Side-chain swaps in a minibinder against a DUF2200 domain-containing protein

The target was a DUF2200 domain-containing protein, modelled with this sequence: MARPHIFKTSFASIYPHYIAKAEKKGRSQSEVDQIIQWLTGYTEEALQSVIDAEIDFETFFSEAPSLNPNRELIQGVVCGVRVETVDDPTMKEIRYLDKLIDELAKGKAMSQILRSSS

The starting design was an 80-residue minibinder: QPPSKENLKNLYQQFVAQFLPDDFQETAFELANLIAQGKENSKEAKKLKKDFKAIYEKLKKTQNKKFVELVRKAFAEVFQ

Every structure and binding outcome described here was computed, not measured.

The first trial, Y12Q, was predicted to be neutral. In binder helix 1, Y12 had hydrogen-bonded to target H5 and rested against H5 and I6. Glutamine lay against target P4 and H5 and bonded to the H5 backbone, apparently an even trade. The starting design remained the running best.

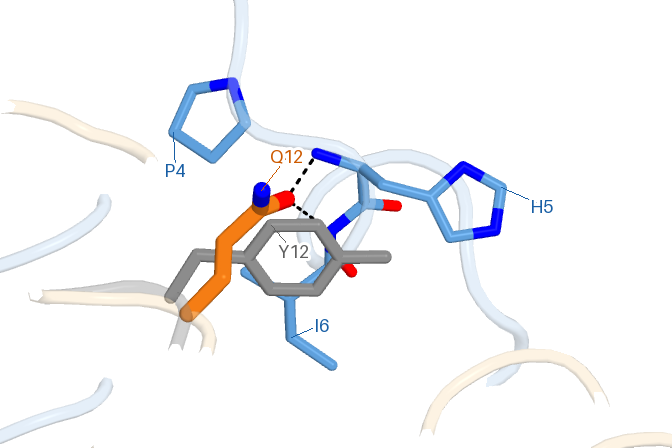
Y12Q beside target P4, H5 and I6, with the old side chain gray, the new one orange and target residues blue. The close-ups each come from a single predicted structure, whose polar contacts are dashed; the discussion ignores those that don't recur across predictions.

Predicted affinity fell sharply with F19L/F29Y, and the pair was dropped. Binder F19, in helix 1, had nestled against target I14, H17 and Y18, while F29 in helix 2 touched target C79. The variant could not be placed reliably. Leucine may have covered less surface than the ring, but either swap could have been responsible.

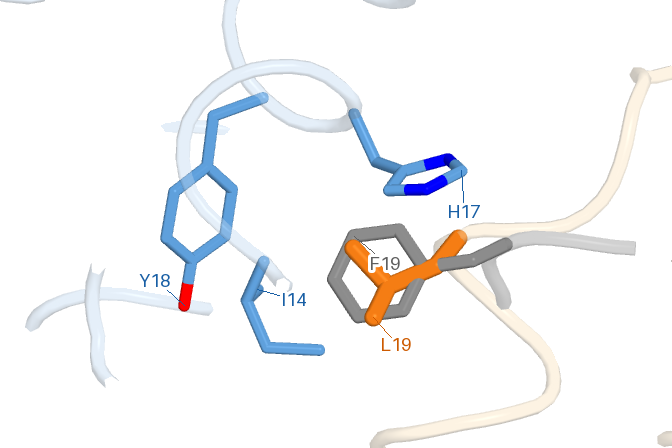
F19L with target I14, H17 and Y18.

F15Q/Q18A was predicted to be strongly deleterious and was discarded. In helix 1, F15 had sat among target I6, I14, F57, I94 and D98, and Q18 had hydrogen-bonded to target K21 and D98. No dependable complex emerged, but a polar amide would suit that largely hydrophobic patch poorly, and alanine cannot make side-chain hydrogen bonds.

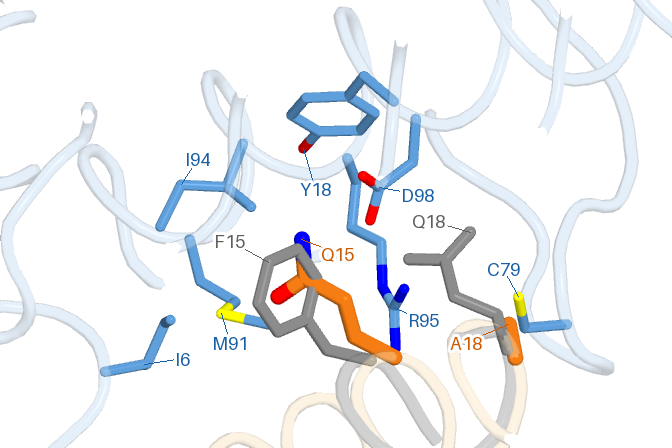
F15Q/Q18A laid onto the earlier design's pose, with target residues including I6, C79, I94 and D98.

F15V, tried alone, was expected to reduce affinity and was not kept. Its binding geometry was uncertain. Since valine is hydrophobic but short, the result suggested that binder position 15 needed reach as well as nonpolar character.

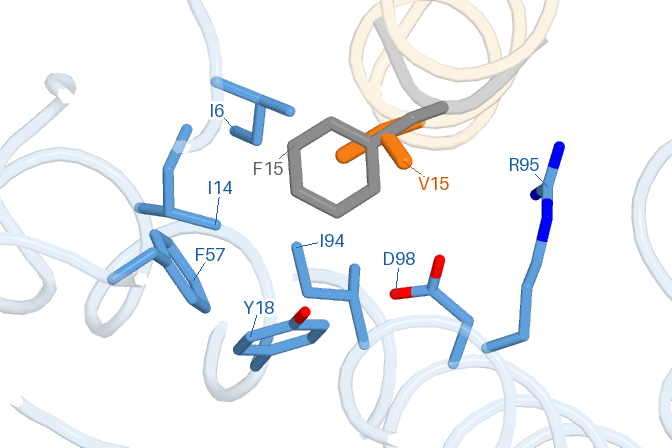
F15V among target residues including I6, I14, F57 and I94.

With F19N/L70Y, predicted affinity decreased greatly, so neither swap was retained. Asparagine removed the ring facing target I14, H17 and Y18, while tyrosine added bulk in helix 4, where L70 had only grazed target H5, T9 and I14. Lost packing and crowding were both plausible, with no trustworthy placement to distinguish them.

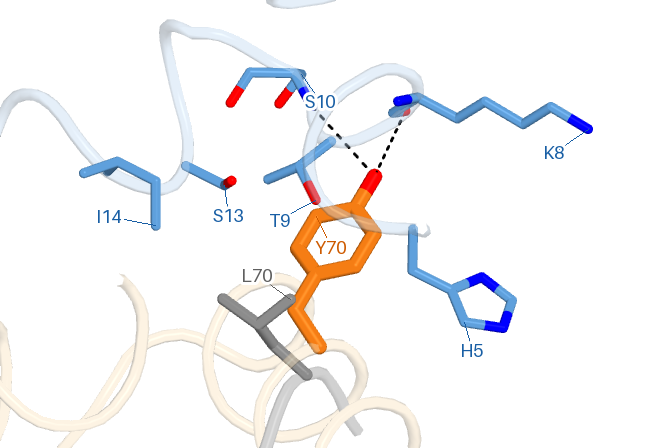
L70Y near target residues including H5, T9 and I14.

F15Y/K73E lowered predicted affinity and was set aside. The first swap added a hydroxyl to the ring facing the target's hydrophobic patch, and the second replaced a helix 4 lysine that had hydrogen-bonded to target H5. Burying an unpaired hydroxyl is costly, but the new contacts were unresolved and neither swap could be singled out.

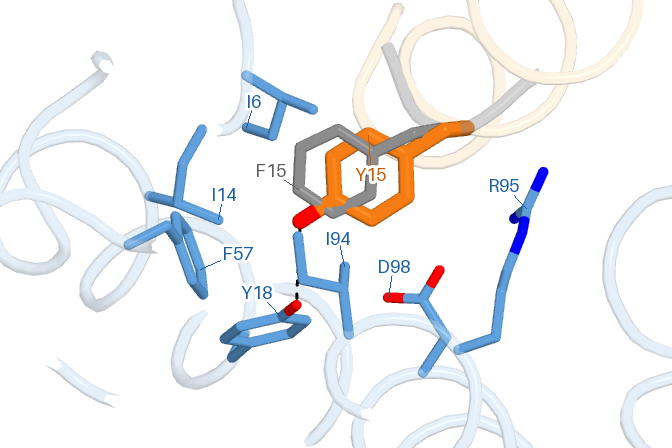
F15Y with target residues including I6, I14, I94 and D98.

F19M/F29L was predicted to be deleterious, leaving the starting design as the running best. Both binder positions stayed hydrophobic but lost their rings. Flat aromatic surfaces may have fitted better against target H17, Y18 or C79, although the variant's position on the target was unclear.

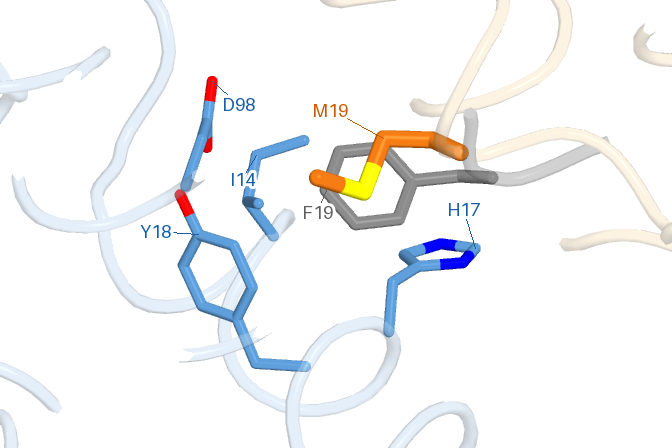
F19M beside target I14, H17, Y18 and D98.

Predicted affinity rose with I55Q/K66E, which became the running best. Binder position 55, in helix 3, made no lasting target contact before or after. In helix 4, K66 had formed a salt bridge with target E54, whereas glutamate settled against target T9, S10 and S13 and hydrogen-bonded to both the backbone and side chain of S10. Binder Q63 and N64 also gained hydrogen bonds, to target H17 and the S13 backbone respectively, while a few contacts elsewhere lapsed. A carboxylate readily accepts bonds from a backbone NH and a serine hydroxyl, a plausible explanation, though K66E was never tested alone.

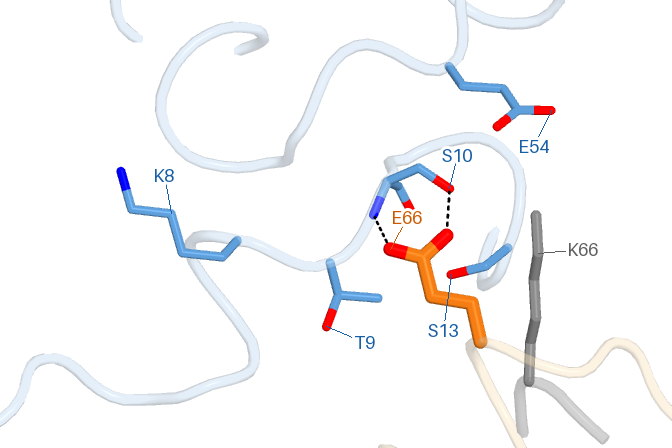
K66E with target K8, T9, S10, S13 and E54.

Q14M/Q63L was expected to reduce affinity and was not carried forward. Methionine in helix 1 touched target C79 just as Q14 had. Leucine at loop position 63 gave up the hydrogen bond and packing with target H17, and neighbouring binder N64 lost its hold on target S13. The loop's polar contacts may therefore have mattered.

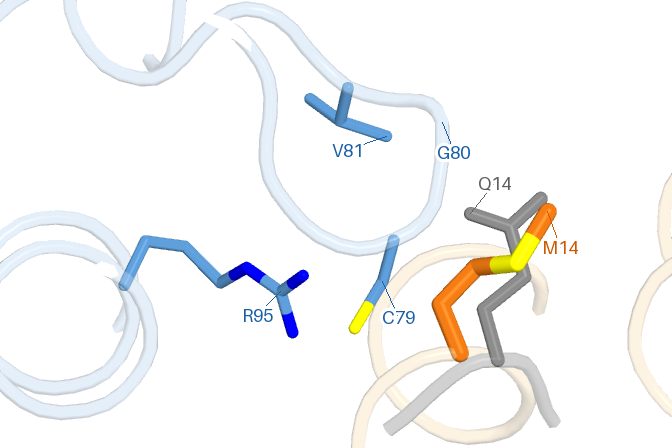
Q14M near target C79, G80, V81 and R95.

K5Y/K73R brought a large increase in predicted affinity and became the running best. Binder K5, in a loop, had no persistent partner in the preceding design, whereas tyrosine lay against target C79. Arginine at position 73 kept lysine's contact with target H5. A ring against a sulfur-containing side chain could have added useful packing, but the swaps were not separated. The gain came despite binder E66 now lying near the like-charged target E54.

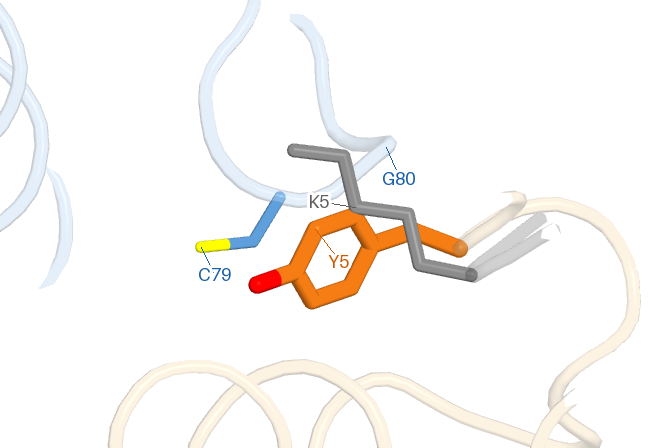
K5Y beside target C79 and G80.

Y12D was predicted to be beneficial and joined the running best. Tyrosine had by then been touching target P4 and I6 and bonding to the H5 backbone. Aspartate sat against P4 and H5 and hydrogen-bonded to the backbones of both H5 and I6. These target residues begin a helix, where exposed NH groups often welcome a short, negatively charged side chain, which probably explained the gain.

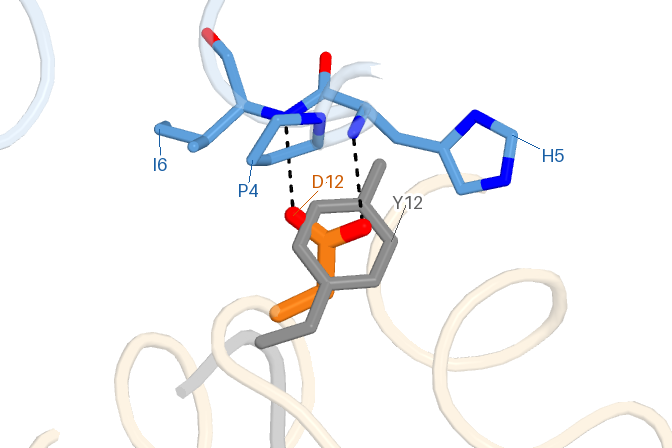
Y12D with target P4, H5 and I6.

Predicted affinity fell steeply with Q18I/R73H, and both swaps were rejected. Isoleucine touched target K21, C79 and D98 but could not reproduce glutamine's hydrogen bonds to K21 and D98. Histidine still met target H5. Covering charged groups without offering a polar partner was a likely cost, though a contribution from R73H could not be excluded.

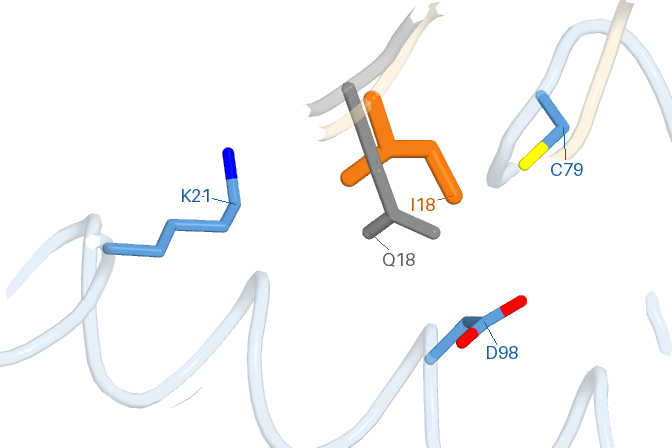
Q18I beside target K21, C79 and D98.

F15W decreased predicted affinity, so phenylalanine stayed. Tryptophan retained contact with target I6, I14 and I94, reached F57 and R95, and hydrogen-bonded to D98. However, binder L11 lost target M91, and binder D12 lost both its contact with target P4 and its bond to the H5 backbone. The larger ring seemed to gain contacts at its neighbours' expense.

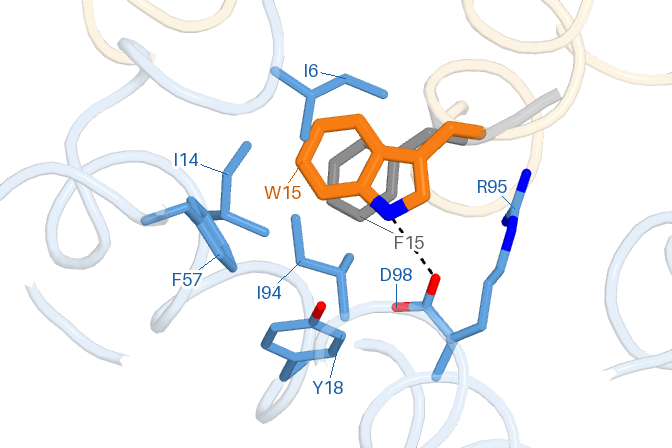
F15W among target residues including I6, F57, I94, R95 and D98.

D12E/E66Y was predicted to be deleterious and was not adopted. The longer acid at binder position 12 kept the bond to the target H5 backbone but lost the one to I6. Tyrosine at 66 touched only target S13, giving up T9 and the bonds to S10. Either loss could have contributed, as both sites appeared to need a precisely placed carboxylate.

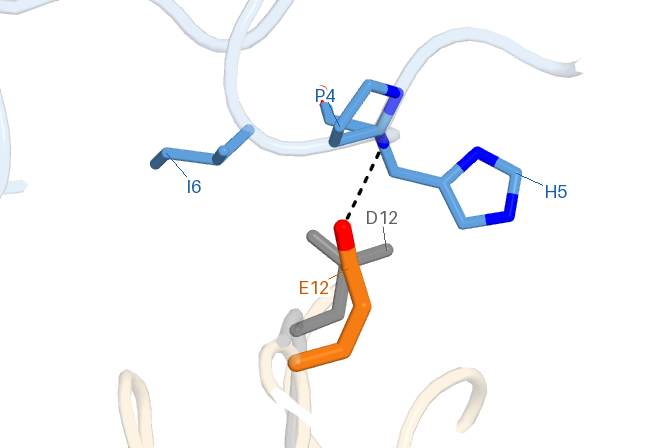
D12E with target P4, H5 and I6.

D12R was expected to reduce affinity greatly, and aspartate was retained. Arginine left target P4, H5 and I6 altogether and merely brushed C79. Binder Y5, L11 and F67 lost contacts, while binder Q13 picked up target G80 and V81. A long, positive side chain probably suited the start of the target helix so poorly that the binder shifted.

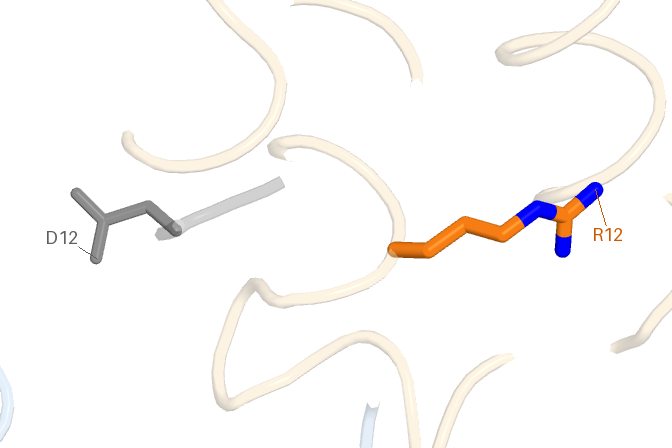
D12R with the old binder laid onto the new pose and no target residue near enough to draw.

N64D/R73K left predicted affinity essentially unchanged, and the running best stood. Aspartate in the binder loop only skimmed target S13, losing asparagine's bond to its backbone, while lysine preserved the contact with target H5. Binder F15 gained contact with target Y18, and binder Q63 stopped packing against target H17. Unless the effects cancelled, neither the N64 bond nor arginine at 73 was essential.

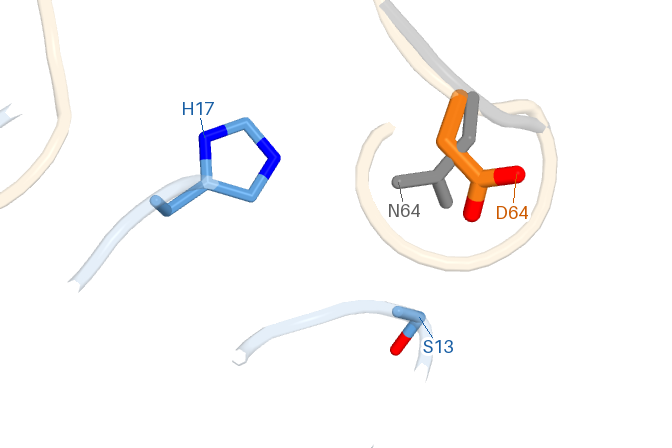
N64D near target S13 and H17.

With Y5I/F15M, predicted affinity fell, and the pair was dropped. Isoleucine still touched target C79, and methionine kept target I6, I94 and D98 but no longer reached I14. Less complete filling of the hydrophobic patch was one possible cause, and loss of the ring at binder position 5 another.

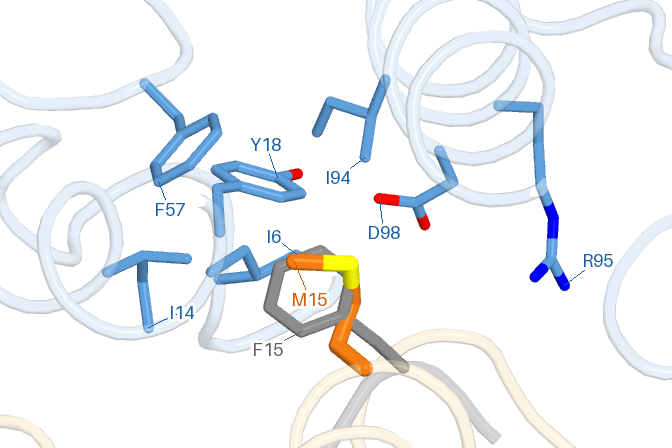
F15M among target residues including I6, I14, I94 and D98.

The best design overall carried K5Y/Y12D/I55Q/K66E/K73R, with a confidently modelled interface and a predicted affinity far above that of the start. Its sequence was: QPPSYENLKNLDQQFVAQFLPDDFQETAFELANLIAQGKENSKEAKKLKKDFKAQYEKLKKTQNKEFVELVRRAFAEVFQ

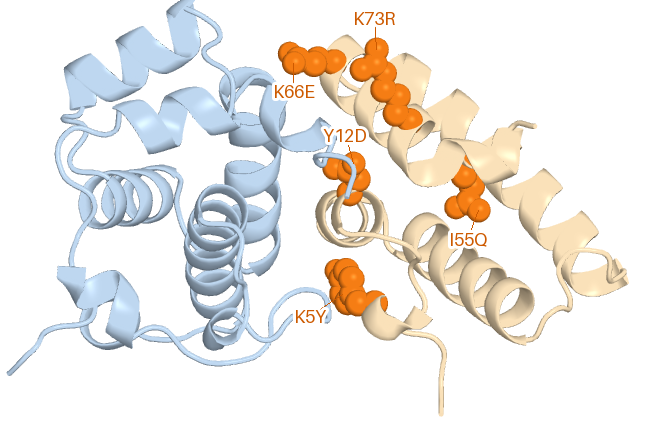
The final complex, with the target pale blue, the binder pale orange and side chains that differ from the start shown as orange spheres.

Against this target, the predictions favored an aromatic core on binder helix 1, surrounded by well-placed polar groups. Phenylalanine at 15 suited target I6, I14 and I94 better than smaller valine or larger tryptophan. Phenylalanine at 19 covered target I14, H17 and Y18, and glutamine at 18 bonded to target K21 and D98, although both were only ever replaced alongside other swaps. At 12, the preference was for aspartate, facing the backbone of target H5 and I6.

With less certainty about individual swaps, the predictions also favored glutamate at 66 against target S10, tyrosine at 5 against target C79 and glutamine at 63 near target H17. Either lysine or arginine appeared acceptable at 73. They argued against resizing or adding polarity to F15, removing the ring at 19, putting a nonpolar side chain at 18, and above all at position 12, exchanging the short acid for arginine.